# Substitutions in a minibinder against a fungal Cyanovirin-N domain-containing protein

The surface covered by this binder lay on a Cyanovirin-N domain-containing protein from the Nectriaceae family. It consisted of a largely hydrophobic loop and a stretch near the N-terminus, which the 87-residue minibinder approached mainly with its third and fourth helices. All structures and binding effects here were computed, not measured, and may be mistaken.

Target sequence: MKFFAALSLFAVSAIAADWGQSCDDEVLDNTTGILTAQCNNGDGKGTFVDAELDLYGCLKYTSSKISAPGGDGTFGDVCKDCSVYRLDDAIYGVLGVTRPWISCTCDGATEPVTLNLDITSITNVYGVLVCSR

Starting binder sequence: QVVEMRVSPRELESAIEVLRELARVDDERVRESAREVLRMLEELRRRGVVEVSPDFKWYMIVLLDYVREHDDDEAIRSLQRIVRALL

A model of the two together, with the target as the first chain:
């Protein structure tokens, strides 16, 4: 019931559709490039299931920027030491909203390269993480 | 819950002005949310304390969605300051 009530609070908000708002406990295995998370499966009962995504297969590193979709299988060759973490949303953070980010050390960059993974083609489709396109 | 004023008078007046504009937009949910928050801020201005509505977070989600959709950065910052002060 409490998960359903929480989902009702976000029912009319655009941020409710982003995968980072229906998944938690995400972990990146930076050796395999596999992202795992606990994702709401949309059954209306607050059920969370194990989800996996070949994250490095989804990500592209071009022009010193990480983006999704568009991966061609080379991301793990050019970006290393990646980690995934949560940051406050720039607008809704004052209300407790966080978004998953990735940070990597990438070829040709003197500073870590980052991307907000919640604002990408990655989606939670009934408990399955997909990289659309 | 009763909250004492934690914003400057200038910041409070700025937020009140934003809420008055939002109370006139062509969206019933936005107007209703704006009026409820405006009532709280006007009481805060008058008394220096206010009882924060249990629906305050919901009102602020509605208002922030609207101002974000309209790219009004100044309104966003004003509303964020009010959330920090009352929540």
């Amino acid at each position: 019931m409490k998960f359903f009530a929480a989902l009702s609070l976000f029912a009319v908000s655009a941020i409710a559709a982003d995968w980072g708002q229906s998944c938690d406990d995400e972990v990146l295995d930076n050796t395999t490039g596999i992202l795992t998370a606990q994702c709401n499966n949309g059954d209306g009962k607050g059920t969370f299931v194990d989800a996996e995504l070949d994250l490095y297969g989804c990500l592209k590193y071009t022009s010193s920027k990480i983006s999704a979709p568009g991966g061609d299988g080379t991301f793990g060759d050019v970006c290393k030491d990646c980690s995934v973490y949560r940051l406050d949303d720039a607008i809704y953070g004052v209300l407790g909203v966080t978004r998953p980010w990735i940070s990597c050390t990438c070829d040709g960059a003197t500073e870590p390269v980052t991307l907000n993974l919640d604002i990408t083609s990655i989606t939670n489709v009934y408990g399955v993480l997909v990289c659309s396109r | 819950q009763v909250v004492e004023m934690r914003v400057s008078p200038r910041e409070l007046e700025s937020a009140i002005e934003v809420l008055r504009e939002l109370a006139r937009v062509d969206d019933e949910r936005v107007r209703e949310s704006a009026r409820e928050v405006l009532r709280m801020l006007e009481e805060l201005r008058r008394r220096g304390v206010v009882e924060v509505s249990p629906d305050f977070k919901w009102y602020m989600i509605v208002l922030l969605d609207y101002v974000r959709e309209h790219d009004d950065d100044e309104a966003i910052r004003s509303l964020q300051r009010i959330v920090r002060a009352l929540l």

Each step made one or two substitutions in the current lead, meaning the best design up to that point, and was judged against it. The starting binder was the first lead.

## Step 1: L64H and L87P

The binder's Leu64, in helix 3, rested against the target's Ile91 and Tyr92, while Leu87, at the end of the chain, grazed the target's Val94 and Leu95. The predicted effect of L64H and L87P on binding was strongly negative.

The variant could not be placed reliably on the target, so its contacts were unknown. A polar histidine may have been a poor match for the hydrophobic surface that Leu64 covered, although the proline could also have contributed. The pair was dropped.

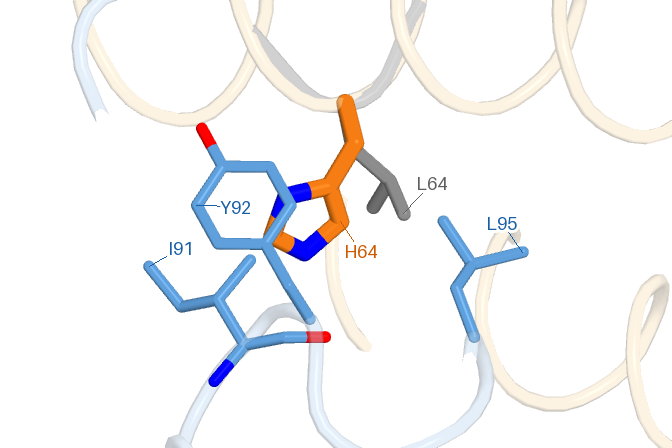
L64H near the target's Ile91, Tyr92 and Leu95, with the variant overlaid on the earlier pose, the old side chain in gray, the new one in orange and target residues in blue. The close-ups each come from a single predicted structure, whose polar contacts are dashed; the text goes by what most predictions agree on, which may be fewer bonds.

## Step 2: I61V and R68P

In helix 3 of the binder, Ile61 only brushed the target's Leu95, whereas Arg68 lay against the target's Ile91 and Tyr92 and hydrogen-bonded to the tyrosine. With I61V and R68P, computed binding came out far weaker than for the current lead.

No trustworthy binding arrangement emerged. Proline cannot make arginine's hydrogen bond and tends to break helices, which made it the likelier culprit, but the smaller valine was not tested separately. Neither was kept.

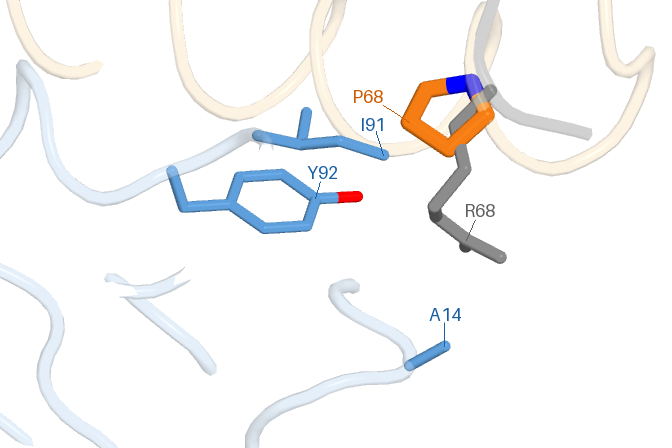
R68P near the target's Ala14, Ile91 and Tyr92, with the variant overlaid on the earlier pose.

## Step 3: Q80I and R84L

In helix 4, the binder's Gln80 hydrogen-bonded to the backbone of the target's Ala90 and Ile91. Both it and the binder's Arg84 leaned on the target's Val94. The Q80I/R84L variant was predicted to bind the target much worse and was discarded.

Its position on the target was uncertain. Even a hydrophobic loop exposes polar backbone groups, and isoleucine has no side-chain amide to pair with them, so losing the glutamine's bonds may have outweighed any added nonpolar contact.

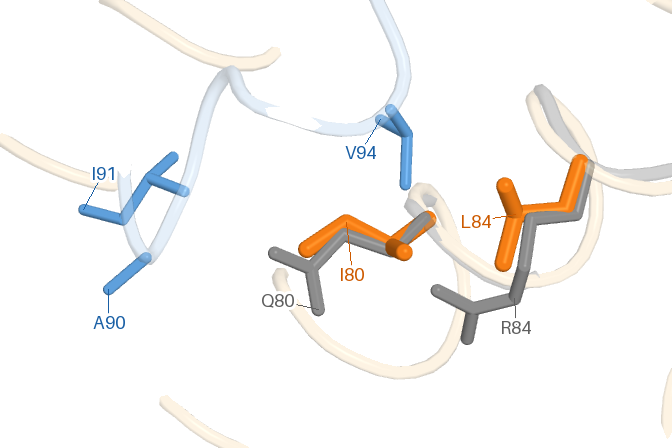
Q80I and R84L near the target's Ala90, Ile91 and Val94, with the variant overlaid on the earlier pose.

## Step 4: R29M and I76W

The binder's Arg29, in helix 2, made glancing contact with the target's Val12, and Ile76, in helix 4, sat against the target's Ile91. When R29M and I76W were modeled, the complex with the target was greatly destabilized.

Again there was no dependable pose to inspect. Tryptophan may have been too bulky for the space beside the target's Ile91, though the loss of the charge at binder position 29 could not be ruled out. The lead stayed the same.

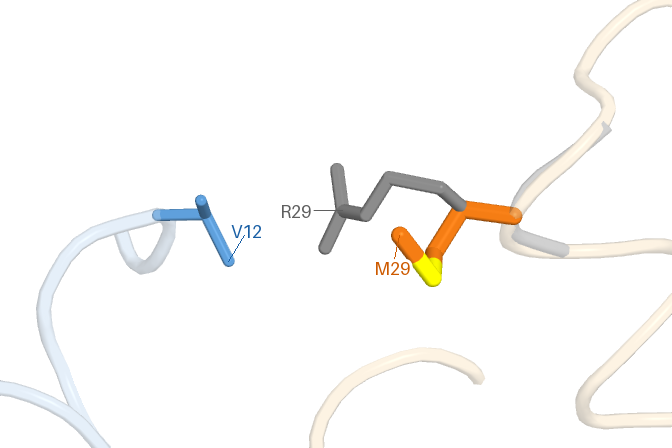
R29M near the target's Val12, with the variant overlaid on the earlier pose.

## Step 5: I76L and L87Q

This step returned to the binder's Ile76, which met the target's Ile91, and Leu87, at the fringe of the target's Val94 and Leu95. As a variant of the current lead, I76L/L87Q was a weaker predicted binder and was set aside.

The model did not settle on a convincing placement. Leucine has isoleucine's size but branches differently, and glutamine is polar, so either a changed fit or a lost hydrophobic edge could have been responsible.

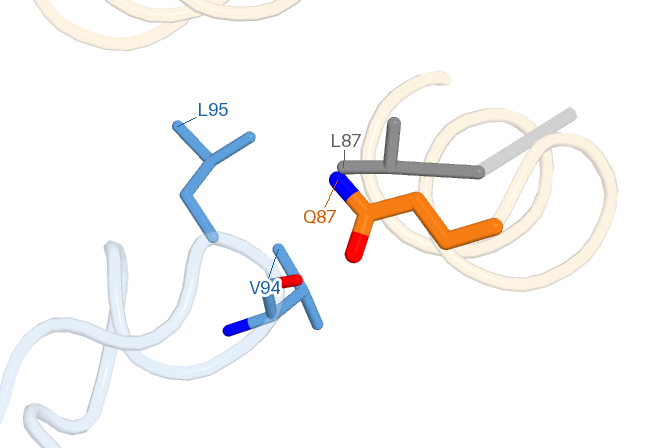
L87Q near the target's Val94 and Leu95.

## Step 6: I61L

The binder's Ile61 had only a marginal contact with the target's Leu95. The computed effect of I61L on binding was positive, and this variant became the current lead.

Leu61 nestled against the target's Ser13, Tyr92 and Leu95, bridging the N-terminal stretch and the loop. The target's Leu95 also gained the binder's Leu64 as a partner, while its contact with the binder's Lys57 faded. Leucine branches one carbon farther from the backbone than isoleucine and suits helices better, which probably helped it reach this surface.

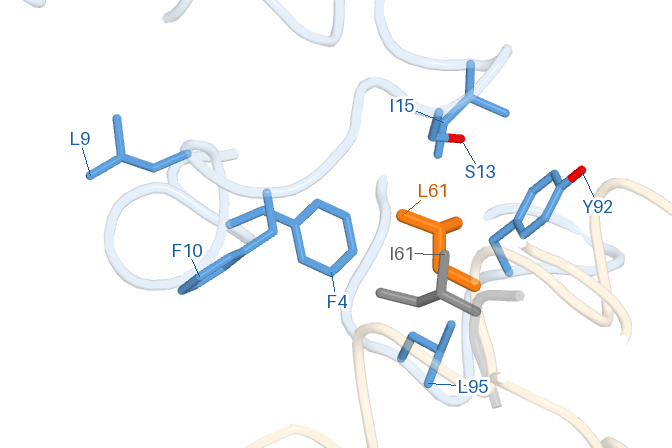
I61L among target residues including Ser13, Tyr92 and Leu95.

## Step 7: K57F and Q80H

The binder's Lys57, in helix 3, now just skimmed the target's Leu95, and Gln80 still bonded to the backbone of the target's Ala90 and Ile91 while touching Val94. With K57F and Q80H, predicted binding came out much weaker than for the current lead.

The binder adopted a different pose, with Phe57 against the target's Tyr92 and Leu95 and His80 against the target's Gly96. The backbone hydrogen bonds were gone, suggesting that Gln80 had helped hold the original alignment, although the new phenylalanine might also have pulled the binder away. Both substitutions were dropped.

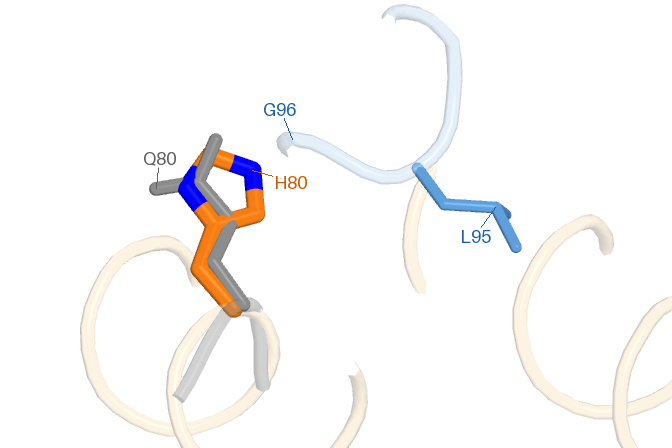
Q80H near the target's Leu95 and Gly96, with the earlier binder overlaid on the new pose.

## Step 8: W58D and L64F

In the current lead, helix 3 placed Trp58 against the target's Phe4 and Val12, and Leu64 against the target's Ile91, Tyr92 and Leu95. The W58D/L64F variant was expected to bind the target better, and both substitutions were carried forward.

Phe64 kept the leucine's partners and added the target's Val94, while Asp58 made only a faint contact with the target's Leu9. A broad aromatic ring plausibly covered the hydrophobic loop more fully. The two effects could not be separated, but the tryptophan was evidently dispensable in this combination.

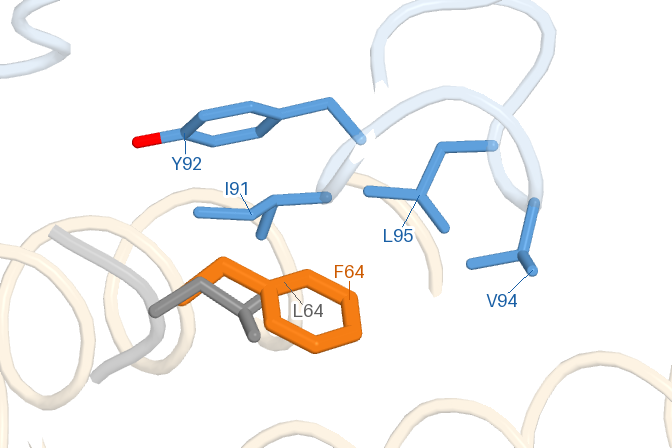
L64F near the target's Ile91, Tyr92, Val94 and Leu95.

## Step 9: L61F and D65E

The binder's Leu61 now lay against the target's Tyr92 and Leu95. One helical turn along, Asp65 touched the target's Ser13 and hydrogen-bonded to the target's Tyr92 and Ala14 backbone. When L61F and D65E were modeled, the complex was destabilized, so the lead was unchanged.

Phe61 extended its reach to the target's Val97, but Glu65 retained only the bond to the target's Tyr92. Glutamate's extra methylene probably carried the carboxylate out of position for the N-terminal stretch.

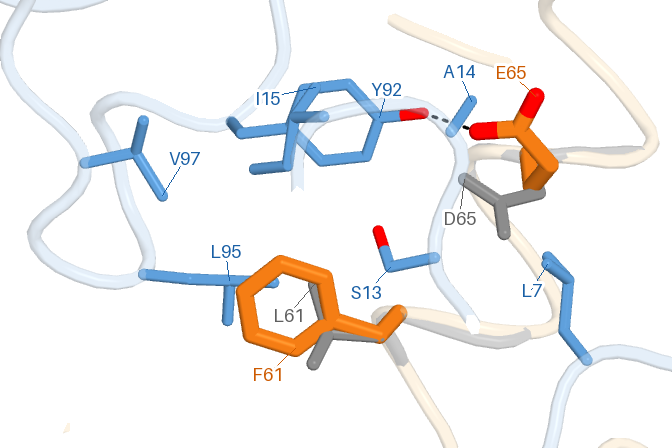
L61F and D65E near target residues including Ser13, Ala14, Tyr92, Leu95 and Val97, with the earlier binder overlaid on the new pose.

## Step 10: P54V and D65T

The binder's Pro54 sat in a loop with no persistent target contact, while Asp65 linked the target's Ser13, Ala14 and Tyr92. As a variant of the current lead, P54V/D65T was a far weaker binder in the prediction and was not retained.

The pose moved, and Val54 remained off the interface. Thr65 bonded to the target's Tyr92 and touched Ala14, but lost the bond to that alanine's backbone. A single hydroxyl seemed unable to replace a carboxylate, though removing the proline may also have loosened the binder's loop.

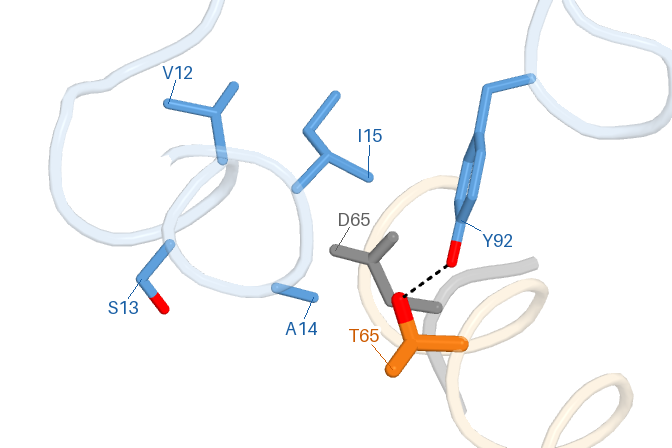
D65T near target residues including Ser13, Ala14 and Tyr92.

## Step 11: R29F and D65V

The binder's Arg29 rested on the target's Val12 in this lead, and Asp65 held its hydrogen bonds to the target's Ala14 and Tyr92. The predicted effect of R29F and D65V on binding was strongly negative.

In a displaced pose, Phe29 met the target's Phe3, and Val65 touched the target's Tyr92 without bonding to it. The binder's Arg68 lost its hydrogen bond to that tyrosine too. A nonpolar side chain at position 65 likely undid this polar network, with the part played by Phe29 unresolved. The pair was discarded.

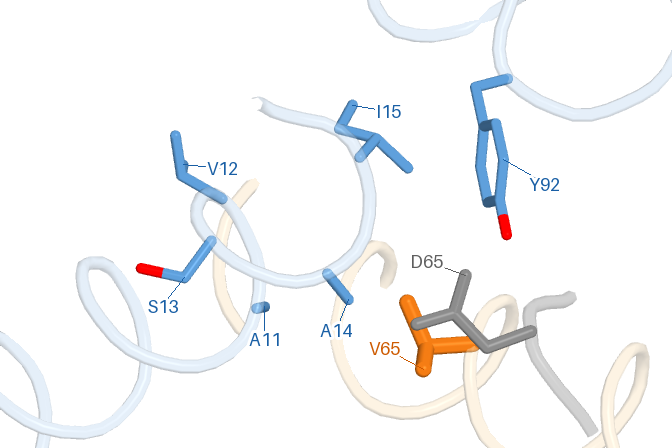
D65V near target residues including Val12, Ser13, Ala14 and Tyr92.

## Step 12: R68Q and I76V

The binder's Arg68 and Ile76 both contacted the target's Ile91, and the arginine also lay along the target's Tyr92 and bonded to it. With R68Q and I76V, modeled binding came out weaker than for the current lead, which stayed in place.

Gln68 and Val76 each still reached the target's Ile91, but the glutamine did not engage Tyr92. It was probably too short to do both jobs, and the smaller valine may have added to the loss.

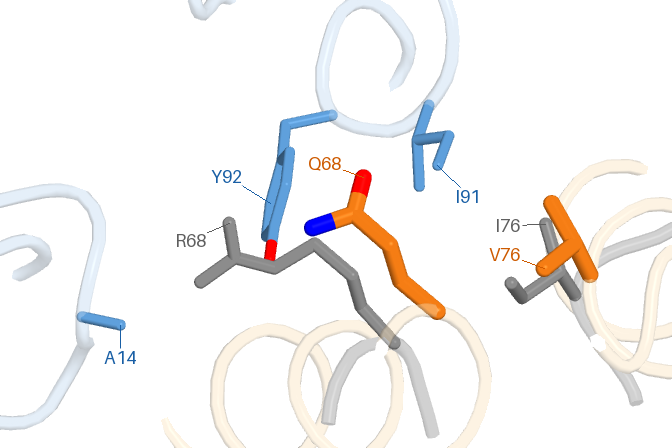
R68Q and I76V near the target's Ala14, Ile91 and Tyr92.

## Step 13: L61R

The binder's Leu61 was in contact with the target's Tyr92 and Leu95. The L61R variant was predicted to bind the target worse and was dropped.

Arg61 touched the same residues, presumably through its aliphatic stem, but the binder slid, and its Asp65 lost contact with the target's Ser13 and its bond to the Ala14 backbone. A long, charged side chain apparently fitted this mostly hydrophobic spot poorly and disturbed its neighbor.

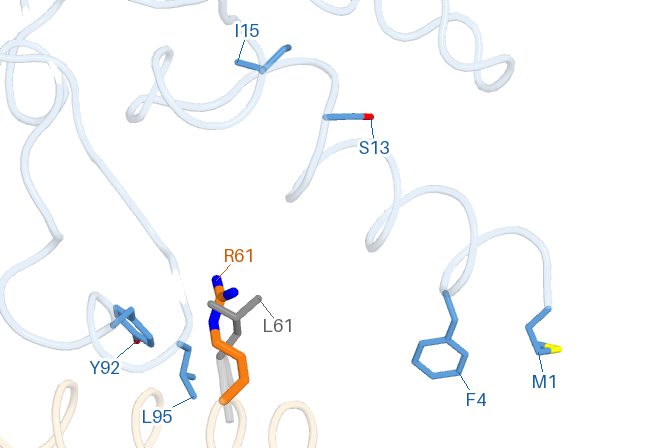
L61R among target residues including Ser13, Tyr92 and Leu95.

## Step 14: D55Y and L61F

The binder's Asp55, in the loop before helix 3, had no lasting target contact, and Leu61 met the target's Tyr92 and Leu95. When D55Y and L61F were modeled, the complex was stabilized, and this variant became the current lead.

Phe61 spanned the target's Ser13, Tyr92, Leu95 and Val97, while Tyr55 stayed clear of the interface. The ring's wider coverage was the likelier source of the gain, although an indirect effect of Tyr55 remained possible. L61F had also appeared in step 9, where D65E may have masked its value.

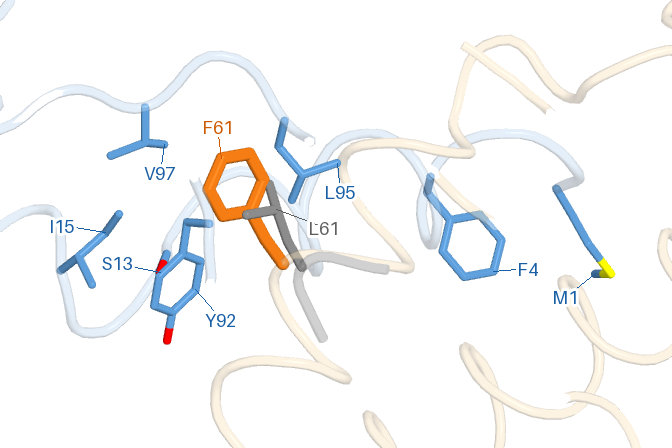
L61F among target residues including Ser13, Tyr92, Leu95 and Val97.

## Step 15: Y59F and D65E

The binder's Tyr59, in helix 3, had no consistent target partner. Asp65 now hydrogen-bonded to the target's Ser13 as well as to Tyr92 and the Ala14 backbone. As a variant of the current lead, Y59F/D65E was a much weaker predicted binder and was rejected.

Phe59 also stayed away from the target, and Glu65 merely grazed the aspartate's partners. As in step 9, the charge was conserved while hydrogen bonds were lost, suggesting that side-chain length mattered here.

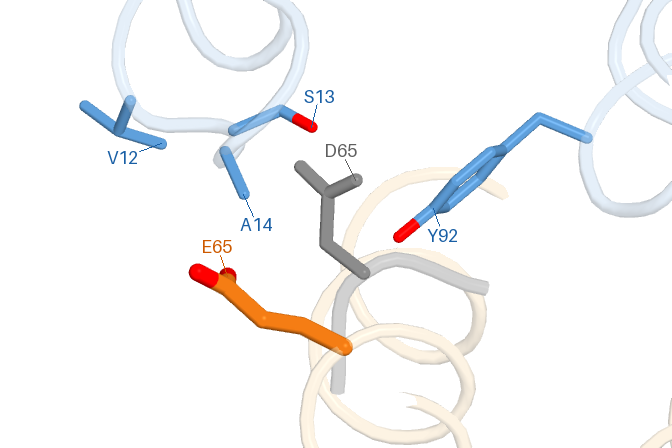
D65E near the target's Val12, Ser13, Ala14 and Tyr92.

## Step 16: E32R and F61I

The binder's Glu32, in helix 2, made no regular contact with the target, while Phe61 covered the target's Ser13, Tyr92, Leu95 and Val97. The computed effect of E32R and F61I on binding was negative, and neither was kept.

Arg32 found no partner on the target. Ile61 only brushed the target's Ser13, Tyr92 and Leu95 and missed Val97. This echoed the starting design, where isoleucine also seemed to lack the reach, though the charge reversal was not tested alone.

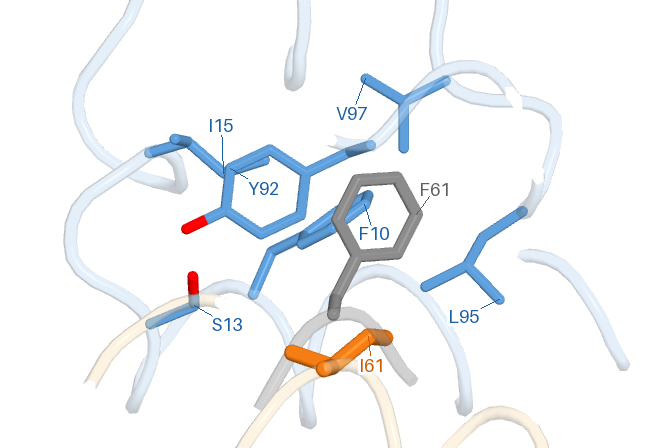
F61I among target residues including Ser13, Tyr92, Leu95 and Val97.

## The final design and what the target favored

The best design came from step 14 and differed from the start by D55Y, W58D, I61F and L64F. It was predicted to bind far better than the starting binder, and its interface was modeled with confidence.

Final binder sequence: QVVEMRVSPRELESAIEVLRELARVDDERVRESAREVLRMLEELRRRGVVEVSPYFKDYMFVLFDYVREHDDDEAIRSLQRIVRALL

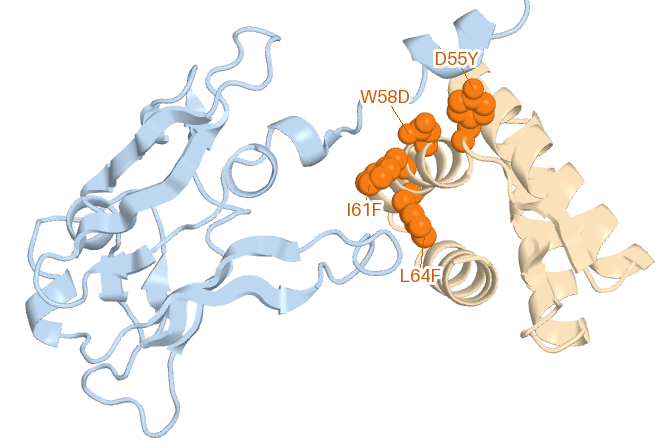
The whole final complex, with the target in pale blue, the binder in pale orange and the side chains that differ from the start as orange spheres.

The predictions favored large hydrophobic side chains at binder positions 61 and 64, where phenylalanines covered the target's loop from Ile91 to Val97. The binder's Met60, Ile76, Val83 and Arg84 completed the contact with the target's Ile91, Val94 and Leu95.

Around this patch, they favored polar groups of the right reach: Asp65 for the target's Ser13, Ala14 backbone and Tyr92, Arg68 for the target's Tyr92, and Gln80 for the target's Ala90 and Ile91 backbone. Every variant that replaced one of these three fared worse, even with glutamate for aspartate.

The predictions also argued against arginine or β-branched residues at binder position 61, histidine at 64, proline within helix 3 and replacing Ile76. Only the comparisons of leucine with isoleucine and arginine at position 61 came from single substitutions, so the other preferences were inferred from pairs.